A minibinder for a DUF7662 domain, swap by swap

The starting design was a helical minibinder of 94 residues, which sat with its third and fourth helices against the target, a DUF7662 domain-containing protein from Micromonospora. Nothing here was measured; every structure and every outcome was computed.

The target sequence, possibly a single domain of that protein: MSKYDALRDHLRRRASEVWYTLDEVSELVPGGLPPSAYRYEAWWANGDQTHPHSRAWGAAGFTAHPDLARRAVRFMPKPRTSR

The starting binder: SKELFKKGGELLNEFKEKAKKASSKKEVEKAAREFARKVVKLVKEKLGINVDEDDVFTPLSMRYFYEKGGNAEKLTKKDAEEIIREAVETALSQ

Here is the predicted structure of the unmutated complex.
């Protein structure tokens, strides 16, 4: 059980690209986002770590695309492969 | 609390020694997780605060792999202090 389960469940209810401020994402997560989320673009890296936050949006079918200068992140649905 | 940060620095030195001897990224990540578990215990003992282990593990990983270029010698006691302080601040945010 991860505090990021709430973010995963929220994103699972979305069908398309969504963007948020980092503070808006922080409000979706119990206890909020840690300072590292605001500081490191690598915190938002997709796919290759055991980090619970990247597992959460990946499990929801999304990739994260931060813009830390604007304090924002875009979540994009992973491409569907051919039928 | 200077005792908290002194012990945090000692825990970081344990991580640094394991990272120097590690032969894979997975071994370094295992050592970083061990550091995180020990920090969670330390903060509970000294402050009575329940810190999320991932809020210690992830910042250490980010500093080691991305800021320090996988060079354990570039991690200092200040890194441990900042990691611990930020994890406590996050735990206290509601």

Along the binder's third helix, Asp54 rested on the target's Pro52, Asp55 formed a salt bridge with its Lys3, and Phe57 and Thr58 met its His51. Binder Met62 nestled against target Tyr40, Ala42, Trp43 and His51. Further along, Arg63 sat near the target's similarly charged Arg39, Tyr66 leaned on its Ala42, and Glu67 hydrogen-bonded to its Tyr40. From the fourth helix, Glu86 lay against target Pro35 and paired with Arg39.

The first mutant carried glutamate in place of Asp55, glutamate in place of Ser61 and valine in place of Arg63. In sum, it was a predicted improvement. Glu55 kept the salt bridge to target Lys3. Glu61 reached a hydrogen bond with target His51, which serine had only grazed, although it also approached the negative Asp48. Valine removed the positive charge beside target Arg39. Meanwhile, binder Tyr66 settled onto target Tyr40, and binder Phe57 and Thr58 eased away from the histidine. No single swap could be credited, and all three went forward as the current lead.

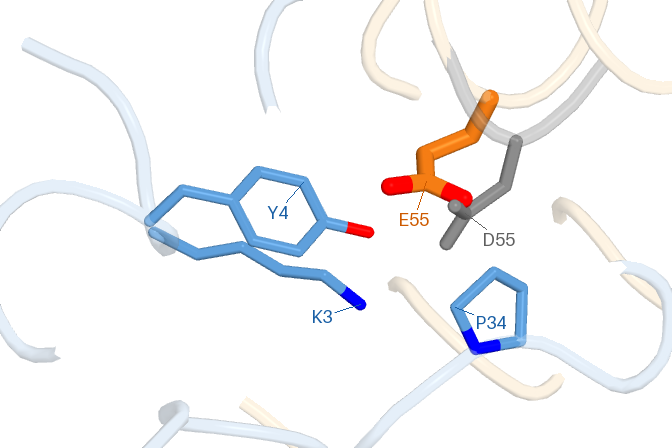
Glutamate in place of Asp55, with the old side chain gray, the new one orange, and target Lys3, Tyr4 and Pro34 blue. In every panel, a dashed line is a polar contact in that particular model; a bond that most other predictions lack is treated as absent in the text.

Next came asparagine in place of Asp52, proline in place of Glu67 and lysine in place of Ser93. Relative to the current lead, predicted binding deteriorated sharply. Asp52 and Ser93 had contributed little contact, whereas Glu67 had lain against target Tyr40 and hydrogen-bonded to it. The mutant could not be placed reliably. Proline cannot make that bond and tends to disrupt helices, making it the likeliest cause.

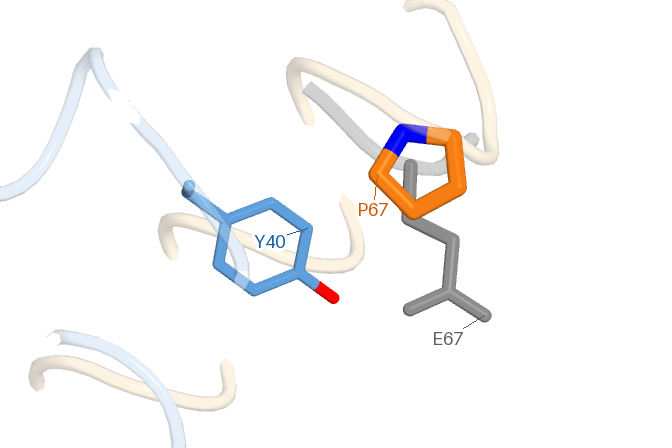
Proline in place of Glu67, beside target Tyr40.

Aspartate in place of Thr58, with arginine in place of Val63, seemed to hurt modelled binding badly. Thr58 had brushed target Trp43 and the stretch from Thr50 to His53, while Val63 had skimmed target Tyr40. No dependable complex emerged. A charge at position 58 may have been costly to shield from water, but the swaps were not separated here.

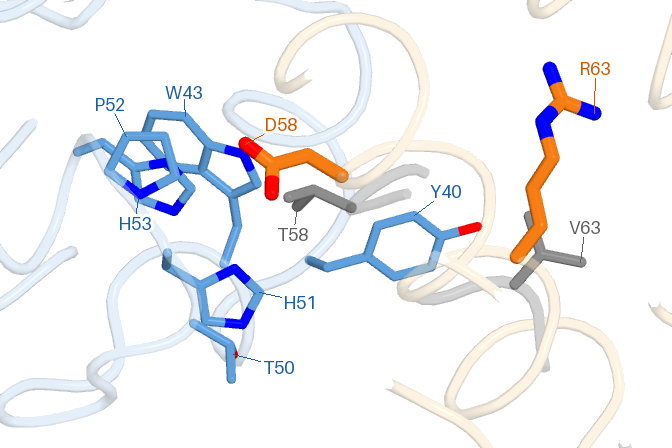
Aspartate in place of Thr58 and arginine in place of Val63, with target Tyr40, Trp43 and Thr50 through His53.

The binder with valine in place of Glu86 was predicted to grip the target far less tightly. The glutamate had rested on target Pro35 and formed a salt bridge with Arg39, and without it the binding position became uncertain. Valine is short and uncharged, so this lone swap suggested that reach, negative charge or both mattered here.

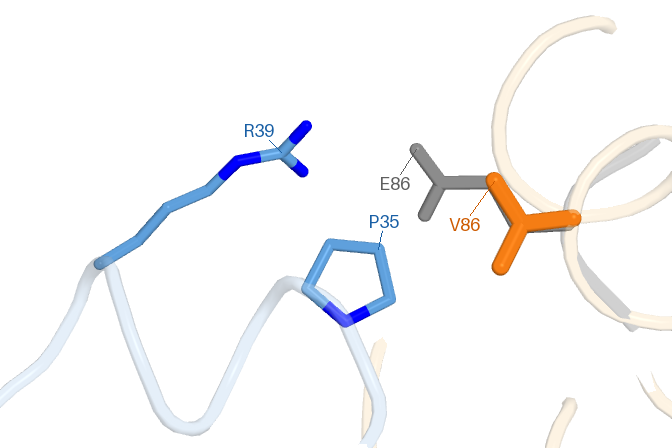
Valine in place of Glu86, overlaid on the earlier pose with target Pro35 and Arg39.

Another mutant combined leucine in place of Met62, methionine in place of Val63 and phenylalanine in place of Glu67. The computed result was a large setback. Met62 had fitted against target Tyr40, Ala42 and Trp43, with binder Val63 and Glu67 also meeting that tyrosine. There was no trustworthy new structure, but branched leucine may have fitted less well than flexible methionine, and phenylalanine could not supply the glutamate's hydrogen bond.

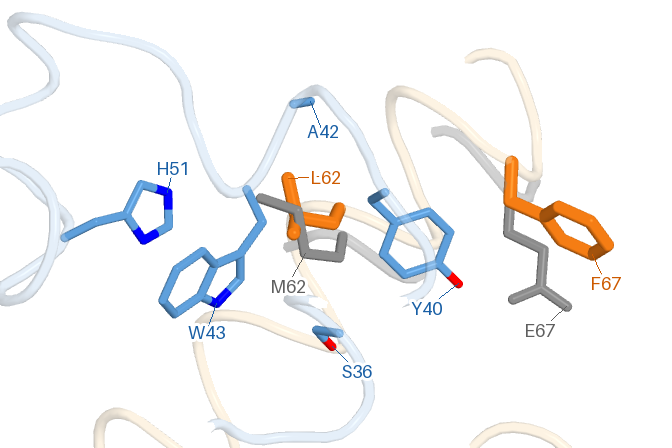
Leucine in place of Met62 and phenylalanine in place of Glu67, near target Tyr40, Ala42, Trp43 and His51.

With glutamine in place of Glu61 and tryptophan in place of both Tyr66 and Glu86, expected binding fell far below the current lead's. Glu61 had bonded to target His51, Tyr66 had covered target Tyr40 and Ala42, and Glu86 had paired with target Arg39. Where the replacements sat was unresolved. Losing Glu86 might have been enough, though the bulky rings could have added strain.

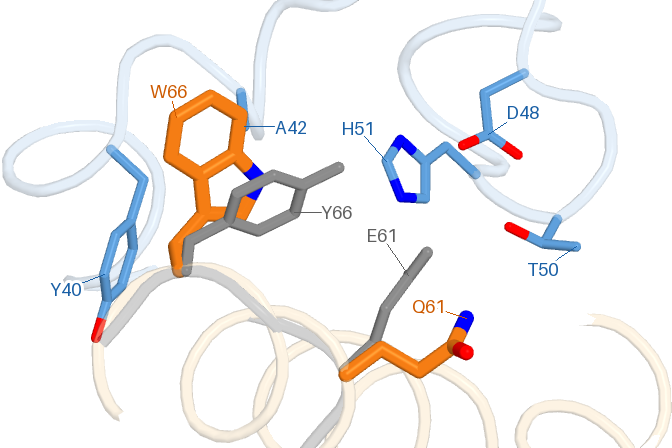
Tryptophan in place of Tyr66 and glutamine in place of Glu61, overlaid on the earlier pose with target Tyr40, Ala42, Asp48 and His51.

Tyrosine in place of Glu67, together with leucine in place of Gln94, appeared very harmful to predicted binding. Gln94, at the binder's tip, had only flanked target Lys3, Pro30 and Gly31, so suspicion fell more on the loss of Glu67's bond to target Tyr40. Offering that ring an aromatic partner produced no convincing complex.

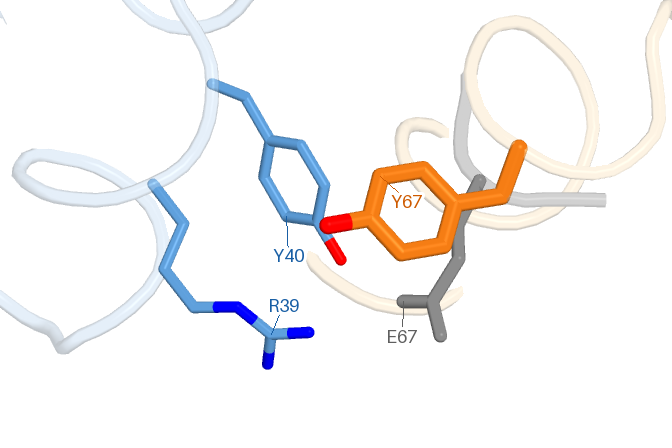
Tyrosine in place of Glu67, with target Arg39 and Tyr40.

The form with serine in place of Asp54 and valine in place of Phe57 was modelled as holding the target less tightly. The original residues had rested on target Pro52 and Thr50, respectively. Smaller side chains plausibly left that surface less covered, although the mutant's placement was too uncertain to tell.

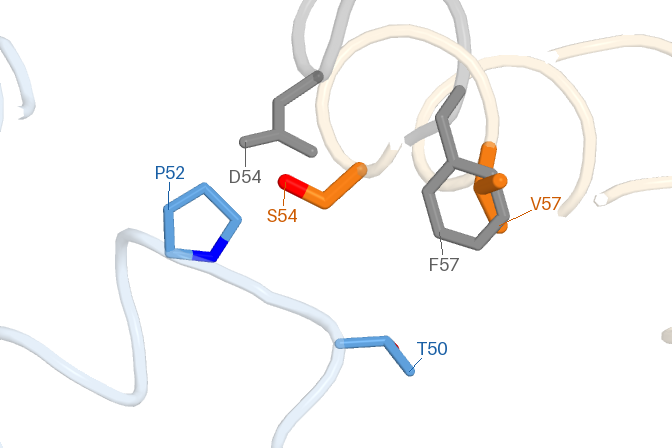
Serine in place of Asp54 and valine in place of Phe57, with target Thr50 and Pro52.

Valine in place of Asp54, tryptophan in place of Met62 and aspartate in place of Glu86 added up to a major predicted setback. The old side chains had met the target at Pro52, around Trp43 and at Arg39, and no reliable arrangement replaced them. Tryptophan may have crowded the methionine's site, while aspartate kept the charge at position 86 but perhaps lacked the reach.

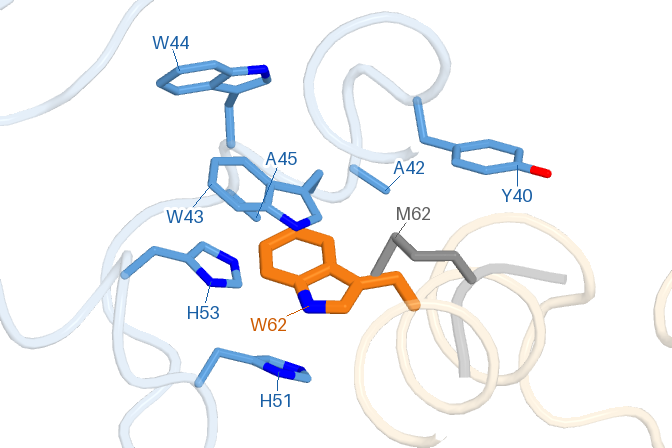
Tryptophan in place of Met62, among target residues including Tyr40, Ala42, Trp43 and His51.

Then came tryptophan in place of Glu67 and methionine in place of Glu86. Against the current lead, computed binding deteriorated steeply. The acidic groups that had engaged target Tyr40 and Arg39 were gone, and the binder found no clear seat. Hydrophobic bulk was apparently a poor substitute for those polar interactions.

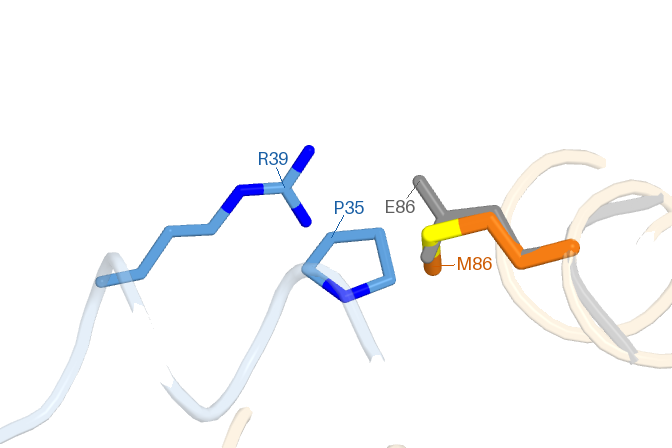
Methionine in place of Glu86, overlaid on the earlier pose with target Pro35 and Arg39.

Serine in place of Glu55, on its own, seemed to hurt predicted binding. Glu55 had formed a salt bridge with target Lys3, which a short, neutral serine cannot do. With the new geometry in doubt, either the lost charge or the lost length could have been responsible.

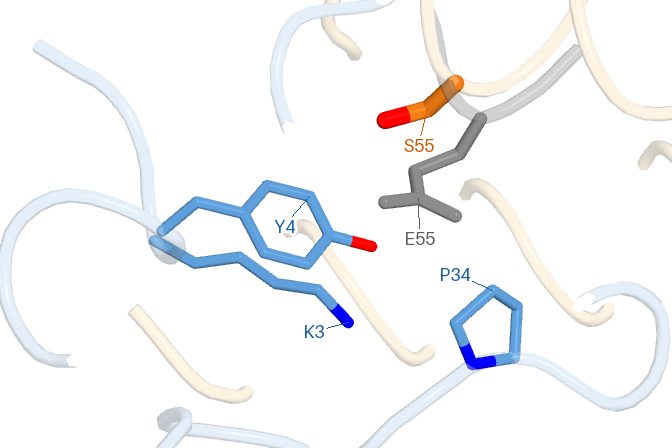
Serine in place of Glu55, with target Lys3, Tyr4 and Pro34.

The mutant with alanine in place of Pro59 and serine in place of Glu89 was predicted to grip far more tightly, and it became the current lead. Direct contacts hardly explained why: position 59 still only grazed target Ser36, and position 89 had no steady partner before or after. Elsewhere, Glu55 traded its bridge to target Lys3 for contact with Pro34, and binder Tyr66 came off target Tyr40. Alanine suits a helix much better than proline and may have let the third helix settle, but its effect was not separated from the serine's.

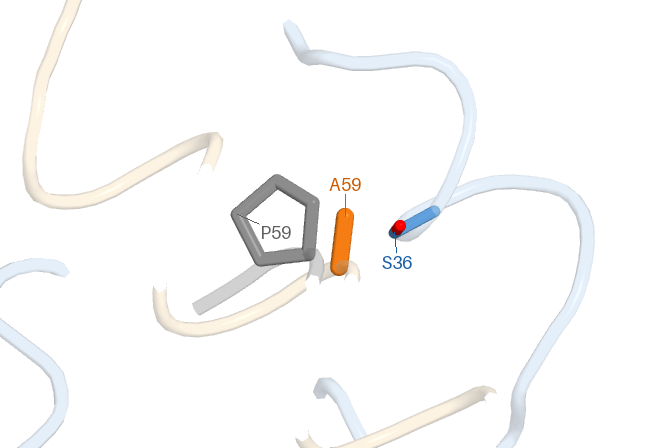
Alanine in place of Pro59, beside target Ser36.

Isoleucine in place of the new Ala59 amounted to a large computed setback. The light touch on target Ser36 vanished, as did Glu55's contact with target Pro34. Binder Asp54 gained a salt bridge to target Arg55, Thr58 met target His51, and Glu86 bonded to target Ser36, yet these did not compensate. The larger, branched side chain may have shifted how the helix sat.

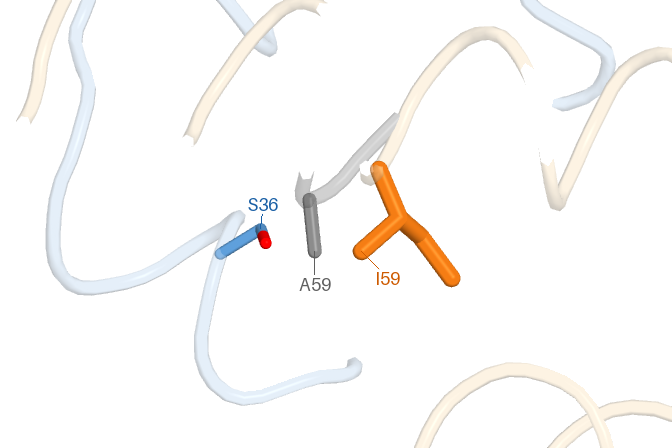
Isoleucine in place of Ala59, beside target Ser36.

With methionine in place of Ala59 and arginine in place of Val63, predicted binding dropped far below the current lead's. Methionine merely skimmed target Ser36, as alanine had, and arginine brought its charge near target Arg39. Binder Glu61 gained close contact with target His51, while Glu55 again left target Pro34, this time returning to Lys3. Either swap could have been responsible on this evidence.

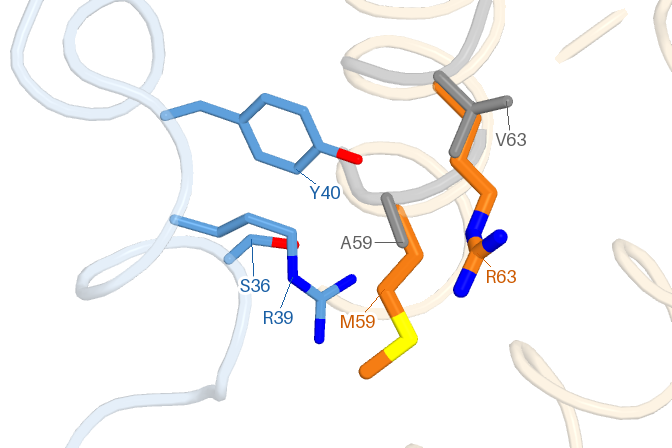
Methionine in place of Ala59 and arginine in place of Val63, with target Ser36, Arg39 and Tyr40.

Phenylalanine in place of Thr90 looked very damaging to modelled binding. Threonine had lightly touched target Lys3, Gly31, Pro34 and Pro35, whereas the ring pressed along Gly31 through Pro34. Binder Gln94 gained a bond to the backbone of target Gly31, and Glu55 paired with target Lys3, but Glu86 lost its rest on target Pro35. Perhaps the ring propped the fourth helix away from a more useful position.

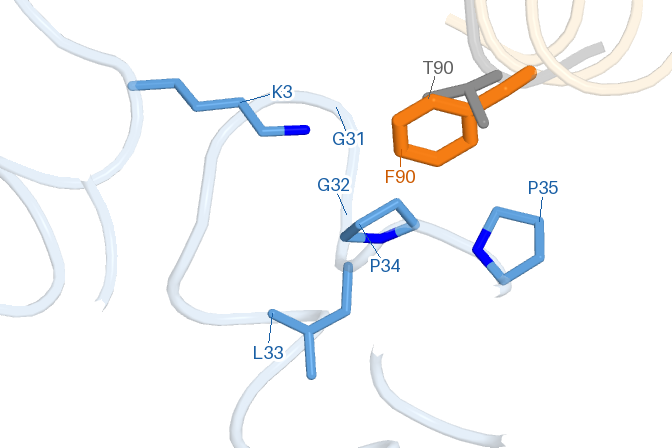
Phenylalanine in place of Thr90, with target Lys3 and Gly31 through Pro35.

The binder with only arginine in place of Val63 was expected to grip more tightly, and it became the current lead. Valine had just brushed target Tyr40. The restored arginine sat near target Arg39, ordinarily an unfavorable pairing, but binder Glu67 now formed a salt bridge with that same Arg39, and Glu61 settled against target His51. Those gains plausibly outweighed the repulsion. The result also singled out Met59 as the problem in the earlier pair of swaps.

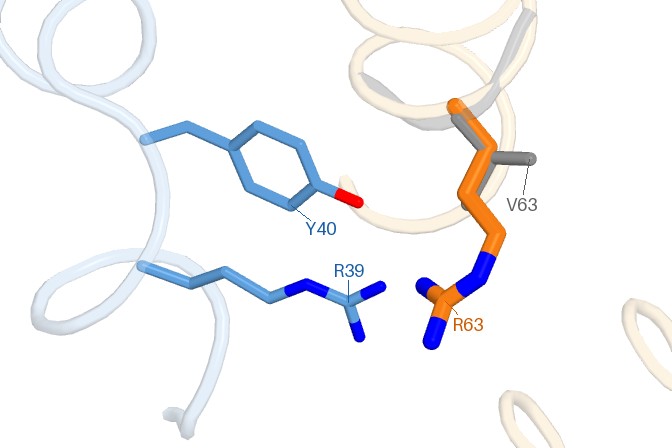
Arginine in place of Val63, with target Arg39 and Tyr40.

Threonine in place of Gln94 came out as a neutral change in predicted binding. In the current lead, glutamine hydrogen-bonded to the backbone of target Gly31; threonine simply lay against that residue. The binder's tip seemed to tolerate either, and Gln94 stayed.

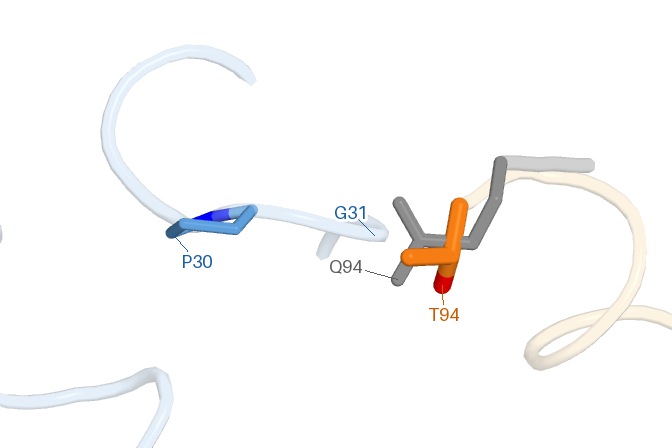
Threonine in place of Gln94, with target Pro30 and Gly31.

A further mutant had asparagine in place of Glu55, glutamate in place of Phe57 and alanine in place of Thr90. Compared with the current lead, computed binding worsened greatly. Asn55 still met target Pro34, but Glu57 gave up the ring's contact with target Thr50 and only grazed His51, and Ala90 had no steady partner. New contacts, including a salt bridge from binder Asp52 to target Lys3, did not make up the difference. Losing the aromatic ring was one plausible cause among the three.

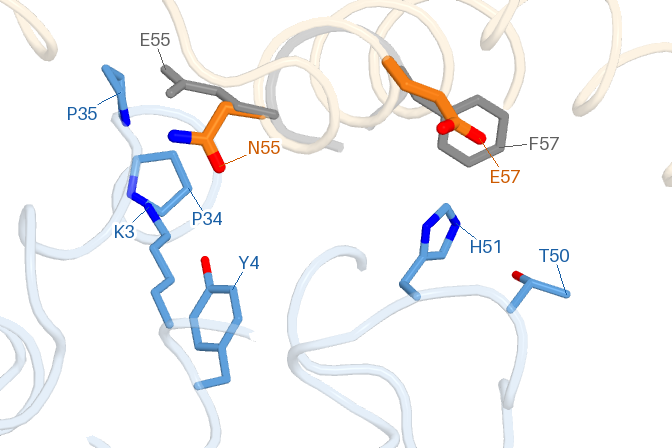
Asparagine in place of Glu55 and glutamate in place of Phe57, near target Lys3, Pro34, Thr50 and His51.

Proline in place of Asp52, isoleucine in place of Glu61 and lysine in place of Arg63 seemed to hurt predicted binding severely. Proline lost a faint contact with target Lys3. Isoleucine still lay against target His51 but could not hydrogen-bond to it, and lysine only skimmed target Tyr40, while binder Glu67 lost its bridge to target Arg39. Binder Phe57 and Thr58 returned to the histidine, and Glu55 to target Lys3. The lost polar contacts may have counted for more, though no swap was isolated.

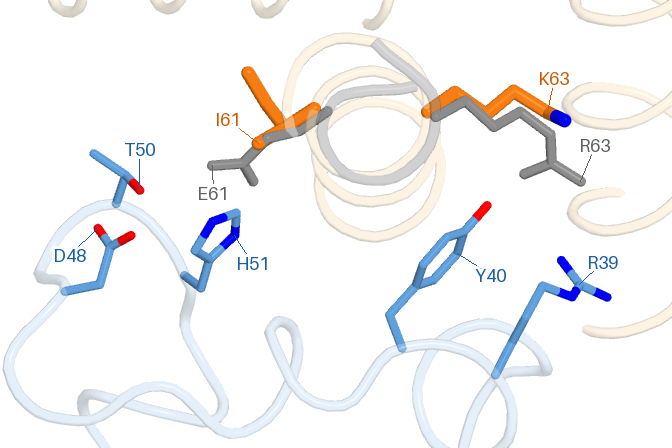
Isoleucine in place of Glu61 and lysine in place of Arg63, near target Arg39, Tyr40, Asp48 and His51.

The best design overall was therefore the one made by restoring Arg63 alone. It differed from the start by glutamate in place of both Asp55 and Ser61, alanine in place of Pro59 and serine in place of Glu89. Its predicted binding was far better than the starting design's, and its interface was modelled with confidence.

Its sequence: SKELFKKGGELLNEFKEKAKKASSKKEVEKAAREFARKVVKLVKEKLGINVDEDEVFTALEMRYFYEKGGNAEKLTKKDAEEIIREAVSTALSQ

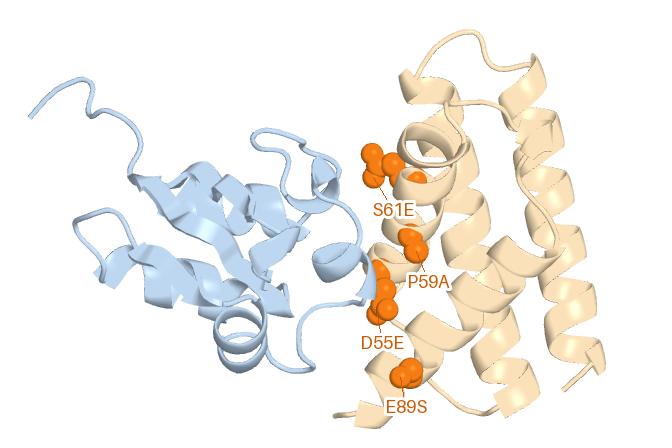
The whole final complex, with the target pale blue, the binder pale orange and the side chains that differ from the start as orange spheres.

So what did this target want from a binder? The predictions favored long, acidic side chains facing its Arg39: binder Glu86, which also rested on target Pro35, and Glu67, which also bonded to target Tyr40. They favored glutamate at binder position 55, beside target Pro34, and at 61, bonding to target His51. Among these polar contacts, the best design kept flexible, hydrophobic Met62 against target Tyr40, Ala42 and Trp43, aromatic Phe57 and Tyr66 on target Thr50 and Ala42, and Asp54 on target Pro52. Of these positions, only 55 and 86 were tested by single swaps, so the other preferences were less certain.

The predictions also favored small, helix-friendly alanine at binder position 59 and, in that setting, arginine over valine at 63, despite the like charge nearby. They argued against bulky residues at 59 or 90, and against trading the interface glutamates for hydrophobic or shorter side chains.